# Fitting a minibinder to a charged patch on a DUF4186 protein

The site on this DUF4186 domain-containing protein from Duodenibacillus massiliensis poses a mixed chemical problem. Greasy phenylalanine, methionine and proline side chains lie among arginines, lysines and an aspartate, many on loops. A binder has to cover the nonpolar surface without stranding the charges.

Target sequence: MSSQHLEQPATWRGFQSLITDLSDANMARELAHLAQSDFRARFRLNAKDREAAQTKGDALLRQHALEIITKRLAPAQIANDGHQTPMKGHPVFTAQHATACCCRNCLMKWHGITPGHALTDAEKAFAIELIIAWIRADLAKPAKPERSKKTKKDVSPQPELF

Starting 90-residue binder: SREEQLKKLAEALQKAREMLESGDITEEEFKKAEEVIKELQAQARSGNYDPLKQDKFQARILDVFDEVLDDEDLLQEVMDIPQDLIAENQ

Structure prediction before any mutation:
Amino acid sequence: MSSQHLEQPATWRGFQSLITDLSDANMARELAHLAQSDFRARFRLNAKDREAAQTKGDALLRQHALEIITKRLAPAQIANDGHQTPMKGHPVFTAQHATACCCRNCLMKWHGITPGHALTDAEKAFAIELIIAWIRADLAKPAKPERSKKTKKDVSPQPELF
Amino acid sequence: SREEQLKKLAEALQKAREMLESGDITEEEFKKAEEVIKELQAQARSGNYDPLKQDKFQARILDVFDEVLDDEDLLQEVMDIPQDLIAENQ
């Protein structure tokens, strides 16, 4: 059986935008499209952010996503566009990169949300629900193995001399 | 600036060499890091940019700086390099 989709998919611009459809089915469809990108598919929550996401729960994650999106992504003019979303430090940041909600250029390319205006409430809600859907999907996978465990035996404990 | 980016990339390569010598990474992991860092240096020097290949290249940057080197500060700094090149070529 060949893989589901090895061809280059149509860009998001060739697919009708459903930013008002916040259903689980539409979110899953959007996530599947994003996973066809090698870059977007590479993102995983690290152990710290996975624990933080589980501890916070949906309601607080949505509140943090709203705050982050409103401050960093929503303005009509962003002096540091393309640099406004950190790579690490919060589960929402990782999810923003995985879902192409990290900068205004990515929003246009992947979601058809044009730049030049402050994001509307509908556009913010779409980004938030997609971010939450991605976090839920990532939490449903086994935790990413930690790199450092493979080399710990090479560094034996030794007494401190000072 | 491009000079600072090239300096940071040289420091990243030196870090990878030290990790290889200490056994923190394998030769295969070092080769991955070296290839990515040298490509970033080439793009920074020349300004050459191929948008058709950026998806796979950005995935390799993430693999090297997040997984292999496990260095959040370097990851943040080096992800800016492709974004700056994209902005300059628009």

The structures are models, and whether a change strengthens, weakens or maintains binding is decided by computation, not measurement. Every change is in the binder, and each mutant is built on and compared with the template, the best design so far.

## 1. Positions 23, 56 and 83

This mutant has serine in place of Gly23, methionine in place of Lys56 and asparagine in place of Gln83. Loop residue Gly23 has no steady target contact, Lys56 on helix 3 pairs with the target's Asp38, and Gln83 on helix 4 grazes its Gly82 and His83.

The changes are predicted to make it bind much worse. None of the new residues holds a contact, and the binder shifts, losing interactions with the target's Arg42, Met87 and Lys144. No single change can be blamed.

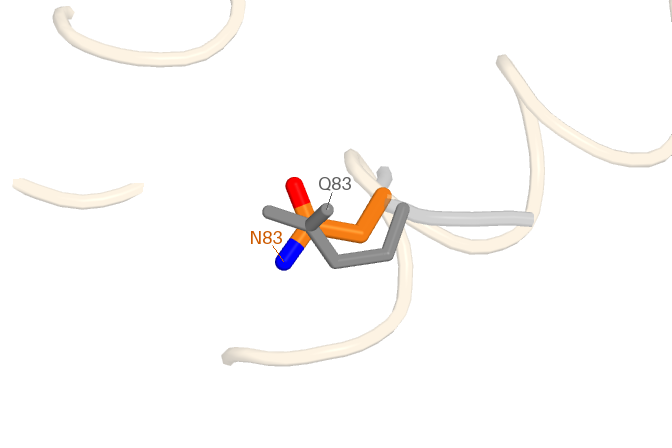
Asparagine replacing Gln83, with the old binder overlaid on the new pose: old side chains are gray, new ones orange and target residues blue, though none is near enough to draw here. Each close-up shows one of several predicted models, with close polar atoms joined by dashes; only those that persist from model to model count as bonds in the text.

## 2. Position 25

Next is tyrosine in place of Ile25, a loop residue that brushes the target's Arg147.

Predicted binding drops sharply. Tyrosine also only brushes Arg147, but the binder moves and loses contacts with the target's Pro86 and Lys88. The bulky ring may disturb the binder's own packing.

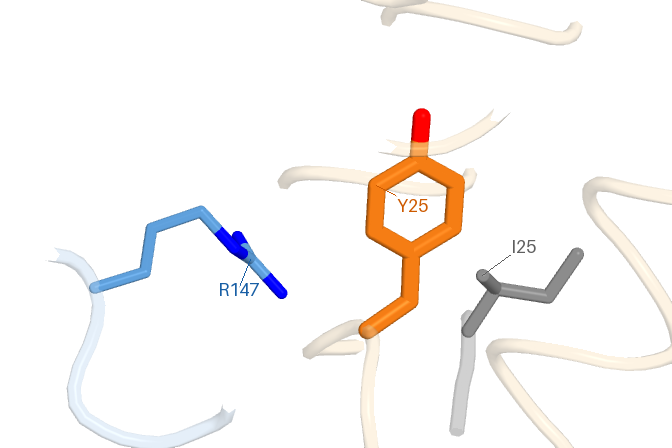
Tyrosine replacing Ile25, beside the target's Arg147.

## 3. Positions 25, 63 and 84

Tyrosine in place of Ile25 returns, with proline in place of Asp63 and arginine in place of Asp84. Asp63 on helix 3 forms a salt bridge with the target's Arg42, and Asp84 on helix 4 hydrogen-bonds to its His83.

Modelled binding deteriorates badly, and no reliable pose emerges. Proline could disrupt the helix, but the tyrosine is already damaging alone.

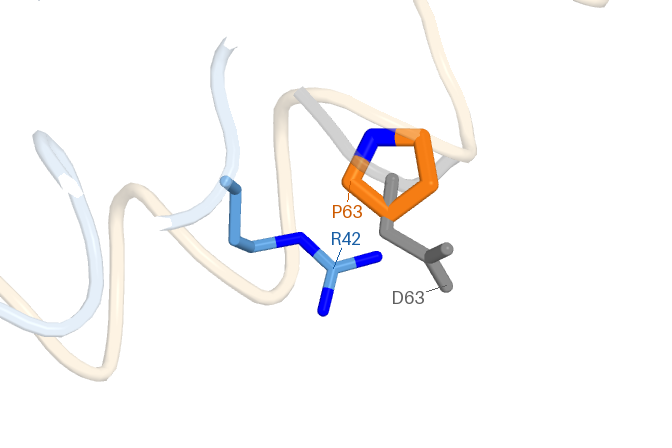
Proline replacing Asp63, with the target's Arg42.

## 4. Positions 55, 67 and 76

Here we have tyrosine in place of Asp55, aspartate in place of Glu67 and threonine in place of Gln76. Asp55 on helix 3 hydrogen-bonds to the target's Ser37 and the backbone of Asp38 and Phe39. Glu67, on the same helix, pairs with the target's Lys144. Gln76 on helix 4 rests against the target's Pro86 and Met87, hydrogen-bonding to the latter's backbone.

The mutant is expected to bind far worse and cannot be placed with confidence. With several polar anchors altered together, the cause is unresolved.

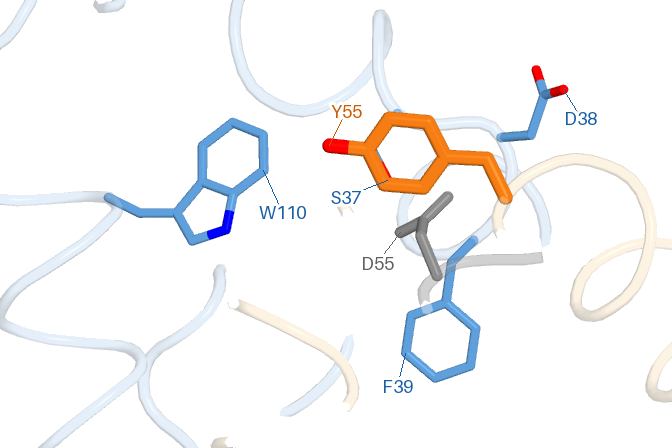
Tyrosine replacing Asp55, near the target's Ser37, Asp38 and Phe39.

## 5. Position 59

This one puts leucine in place of Ala59, which sits on helix 3 against the target's Asp38.

Computed binding falls steeply, leaving no trustworthy pose. The helix probably lies too close to the target for a large branched side chain.

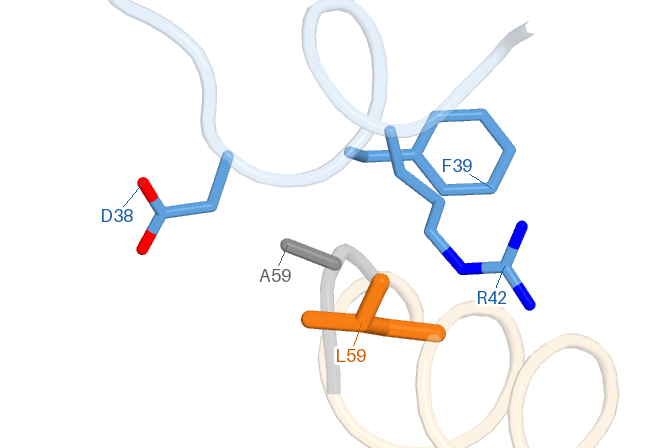
Leucine replacing Ala59, with the target's Asp38, Phe39 and Arg42.

## 6. Position 55

The only change is proline in place of Asp55, the hydrogen-bonding partner of the target's Ser37 to Phe39 stretch.

Predicted binding becomes much weaker. Proline merely skims those residues and has no side-chain oxygen to accept their hydrogen bonds. That network apparently outweighs any repulsion between Asp55 and the target's Asp38.

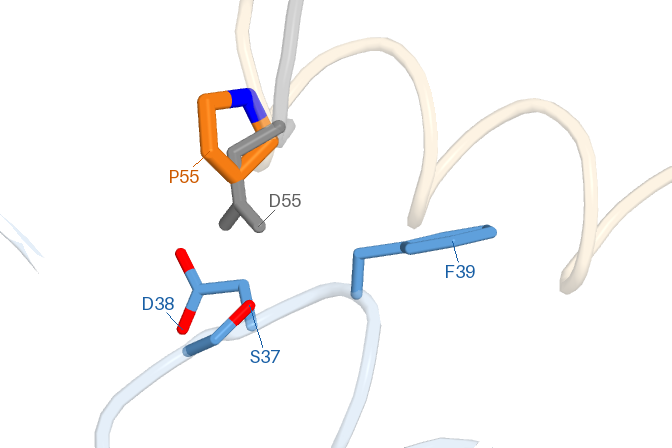
Proline replacing Asp55, facing the target's Ser37, Asp38 and Phe39.

## 7. Position 63

Now comes glutamate in place of Asp63, which lies against the target's Arg42 and pairs with its charge.

The change is predicted to make the binder bind better, and this mutant becomes the template. Glu63 still leans on Arg42, but the salt bridge passes to the binder's Glu67. The extra methylene may allow a more comfortable arrangement around the arginine.

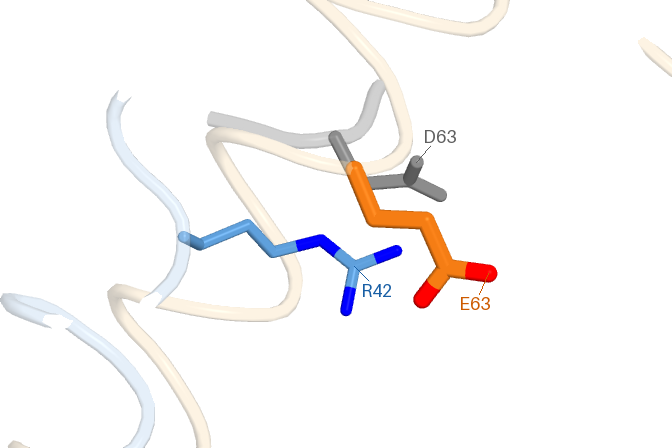
Glutamate replacing Asp63, next to the target's Arg42.

## 8. Position 55

This mutant carries histidine in place of Asp55, whose carboxylate meets the target's Ser37 and neighboring backbone.

Expected binding drops a long way, with no dependable pose. Histidine can hydrogen-bond, but a bulky, mostly neutral ring presumably cannot stand in for a compact carboxylate.

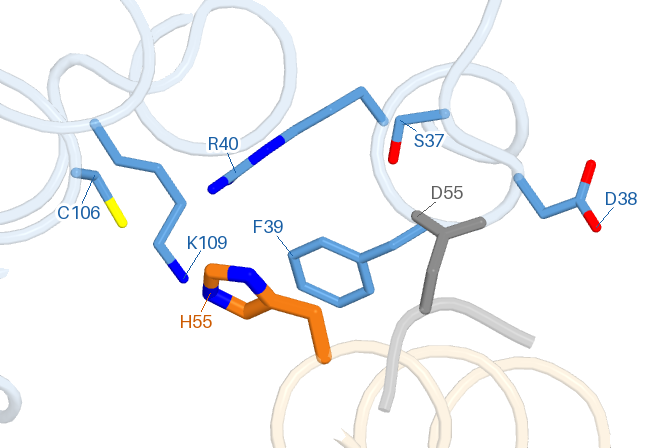
Histidine replacing Asp55, with target residues including Ser37, Asp38 and Phe39.

## 9. Position 56

Glutamine goes in place of Lys56, the salt-bridge partner of the target's Asp38.

Modelled binding remains comparable, and the template stays. Gln56 hardly reaches Asp38, so the bridge looks dispensable, and its loss alone is unlikely to explain mutant 1.

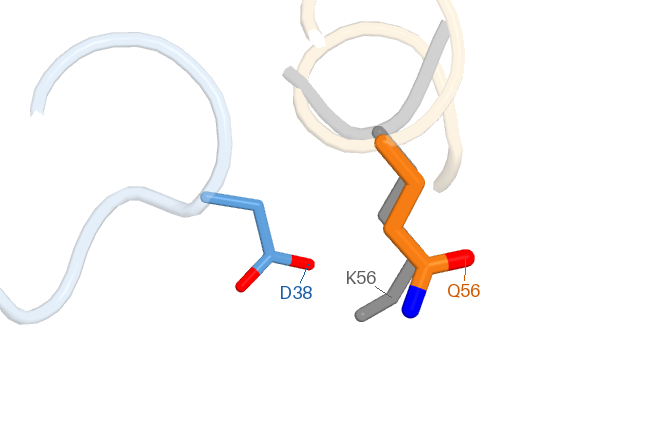
Glutamine replacing Lys56, near the target's Asp38.

## 10. Position 59

Here serine stands in place of Ala59, up against the target's Asp38.

The mutant is predicted to bind no differently and is not adopted. The pose adjusts, and Ser59 hydrogen-bonds to the target's Arg42 and Asp38 backbone. Those bonds may only repay the cost of taking a hydroxyl out of water. Taken with leucine, this suggests size matters most.

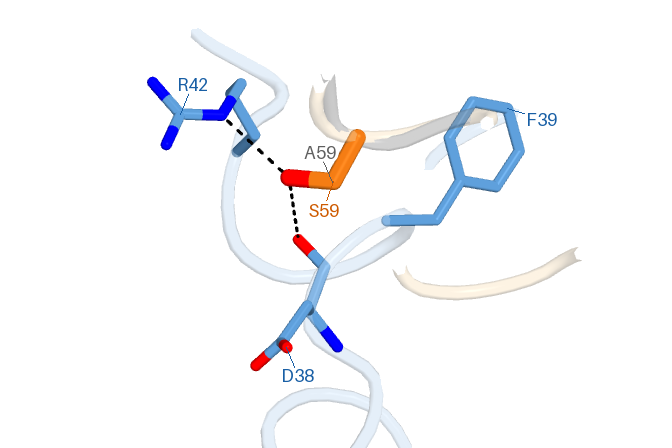
Serine replacing Ala59, among the target's Asp38, Phe39 and Arg42.

## 11. Position 72

The change is glutamine in place of Glu72, which lies on helix 4 alongside the target's Lys88.

Computed binding drops markedly. The binder shifts, although Gln72 keeps the contact and adds a hydrogen bond to the Lys88 backbone. Negative charge probably helps near this lysine even without a direct salt bridge.

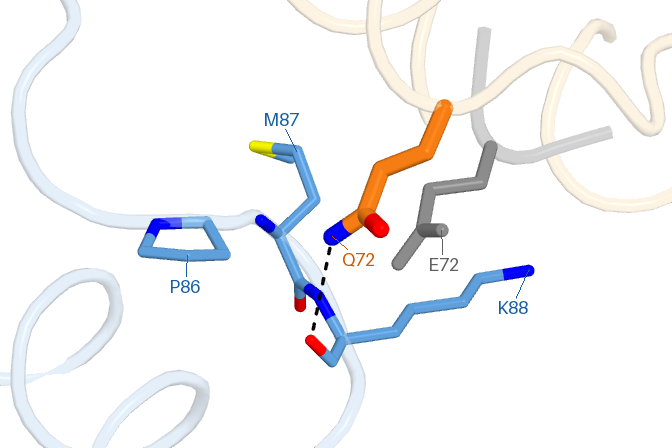
Glutamine replacing Glu72 by the target's Pro86, Met87 and Lys88, with the old binder overlaid on the new pose.

## 12. Position 29

Next is arginine in place of Glu29, the helix 2 residue that pairs with the target's Arg147.

Predicted binding deteriorates severely. Arg29 puts positive charge beside Arg147, and the displaced binder loses contacts with the target's Arg42 and Met87. Turning attraction into repulsion is the likely cause.

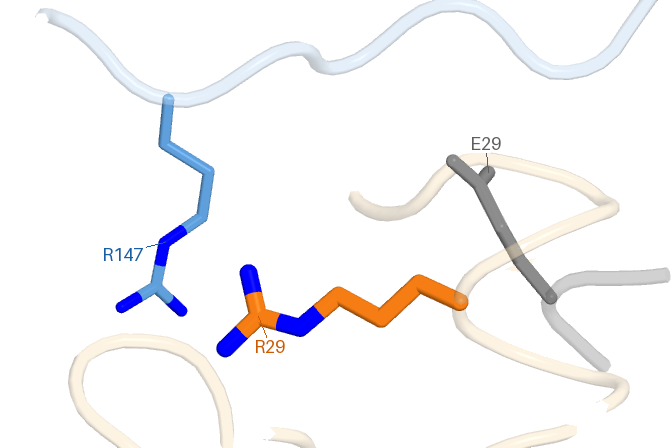
Arginine replacing Glu29, opposite the target's Arg147.

## 13. Positions 70, 72 and 80

This mutant combines glycine in place of Asp70, aspartate in place of Glu72 and asparagine in place of Asp80. Loop residue Asp70 touches the target's Arg147 and hydrogen-bonds through its backbone to Lys149. On helix 4, Glu72 contacts the target's Lys88 and Asp80 its His83.

The changes are expected to make it bind better, and all three join Glu63 in the template. In the shifted pose, Gly70 has no steady contact, while Asp72 and Asn80 keep their predecessors' partners. Glycine might relax the loop, but the contacts do not explain the gain or single out a change.

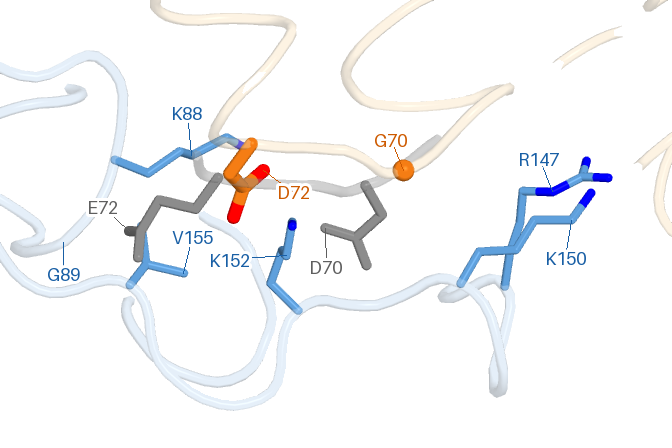
Aspartate replacing Glu72 and glycine replacing Asp70, with target residues including Lys88 and Arg147.

## 14. Position 63

Tyrosine goes in place of Glu63, which rests on the target's Arg42.

Modelled binding stays level, so Glu63 remains. The pose shifts, and the ring touches Arg42 plus Ser156, Leu161 and Phe162 in the target's tail. That tail may be too mobile for the extra contact to pay off.

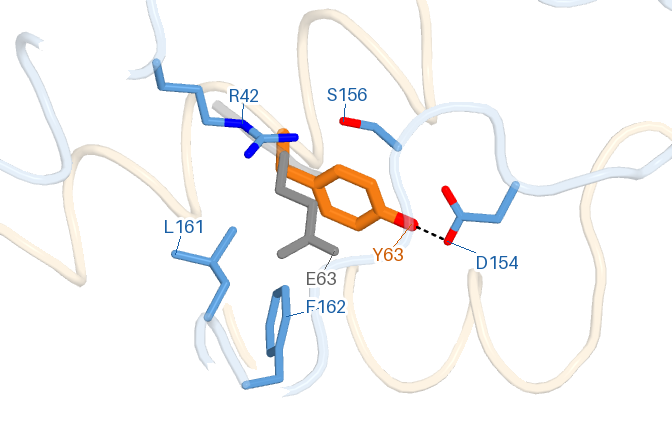
Tyrosine replacing Glu63, with the target's Arg42, Asp154, Ser156, Leu161 and Phe162.

## 15. Positions 24, 76 and 84

The changes are glutamate in place of Asp24, glutamate in place of Gln76 and leucine in place of Asp84. Loop residue Asp24 hydrogen-bonds through its backbone to the target's Arg147, Gln76 engages the target's Pro86 and Met87, and Asp84 bonds to its His83.

Predicted binding deteriorates. The binder moves, Glu76 preserves the glutamine's contacts, Glu24 only grazes the target's Arg147 and Lys149, and Leu84 loses touch. The missing hydrogen bonds are plausible causes, though neither is tested alone.

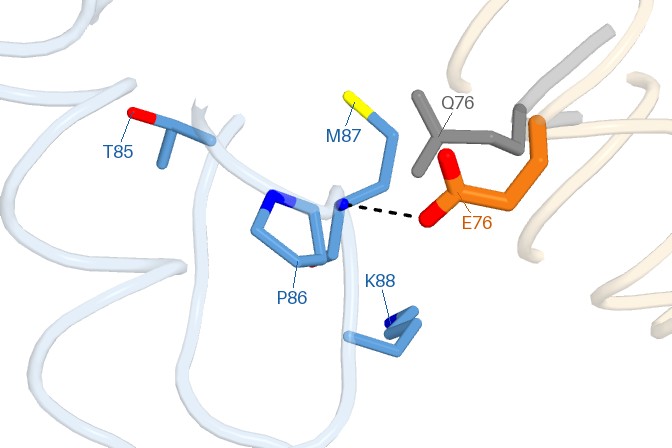
Glutamate replacing Gln76, beside the target's Thr85, Pro86, Met87 and Lys88.

## 16. Position 62

Here is phenylalanine in place of Leu62, which nestles from helix 3 against the target's Phe39, Arg42 and Phe43.

The change is computed to make the binder bind far worse. The ring keeps those neighbors and also reaches the target's Met87, so lost contact is not the explanation. It may overfill a space that suits leucine.

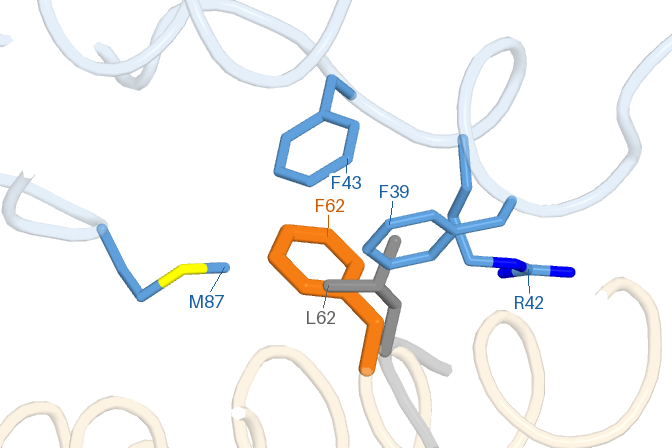
Phenylalanine replacing Leu62, amid the target's Phe39, Arg42, Phe43 and Met87.

## 17. Position 71

This mutant has asparagine in place of Asp71, a loop residue with no lasting target contact.

Expected binding holds steady, and the template is unchanged. Asn71 has no partner either, suggesting that this charge, unlike its neighbor at 72, matters little.

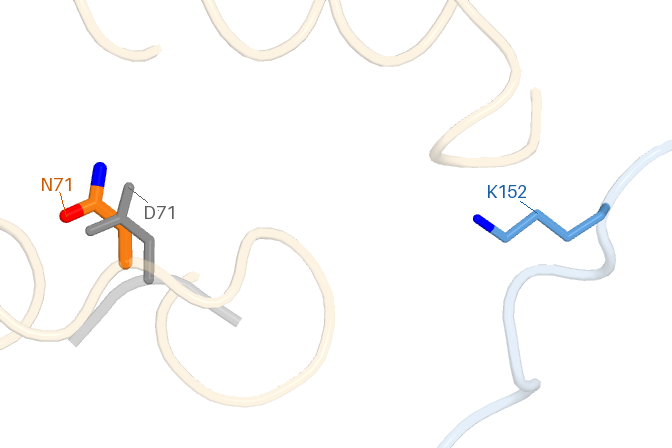
Asparagine replacing Asp71, with the target's Lys152.

## 18. Positions 58, 63 and 72

Methionine in place of Gln58 comes with two reversions, aspartate in place of Glu63 and glutamate in place of Asp72. Gln58 on helix 3 touches the target's Phe39, Glu63 its Arg42 and Asp72 its Lys88.

Predicted binding remains comparable, so the template stands. Met58 and Glu72 keep the same partners, and Asp63 takes the Arg42 salt bridge back from the binder's Glu67. Either acid seems workable at 63 and 72, although opposing effects could cancel.

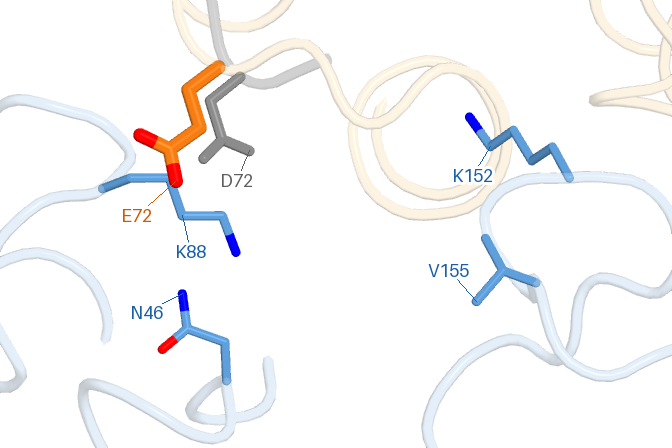
Glutamate replacing Asp72, near the target's Asn46, Lys88, Lys152 and Val155.

## What this target wants

The best design is mutant 13, carrying Glu63, Gly70, Asp72 and Asn80. It is predicted to bind far better than the starting binder, with a confidently modelled interface.

Final sequence: SREEQLKKLAEALQKAREMLESGDITEEEFKKAEEVIKELQAQARSGNYDPLKQDKFQARILEVFDEVLGDDDLLQEVMNIPQDLIAENQ

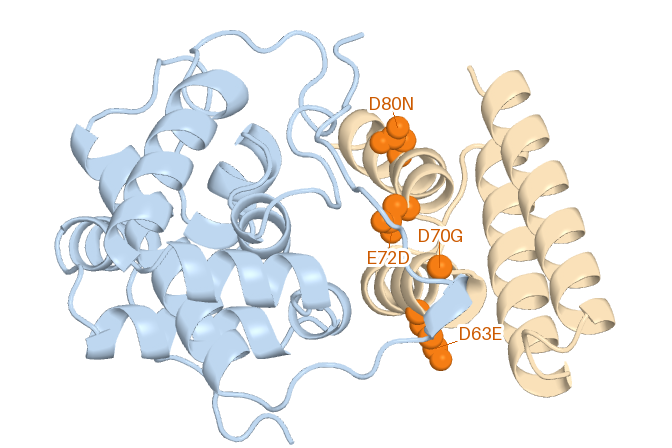
The final complex, with the target pale blue, the binder pale orange and side chains that differ from the start as orange spheres.

The predictions favor a close fit along binder helix 3: aspartate at 55 for the target's Ser37 and adjacent backbone, alanine or serine at 59, and leucine at 62 against the target's Phe39 and Phe43. On helix 4, Leu75, Gln76 and Met79 cover the target's Met87, while Asn80 and Asp84 meet its His83, though none is tested alone.

They also favor acids facing the target's basic residues, at binder position 29 for Arg147 and 72 for Lys88. The binder's Asp66 and Glu67 add salt bridges across the target's Lys88, Lys144 and Arg42. Glutamate is the best-supported choice at 63, although tyrosine is tolerated, and the charges at 56 and 71 appear optional.

The models argue against extra bulk at binder positions 25, 59 and 62, replacing Asp55, reversing the charge at 29 or neutralizing 72. Added contacts alone do not reliably improve predicted binding here.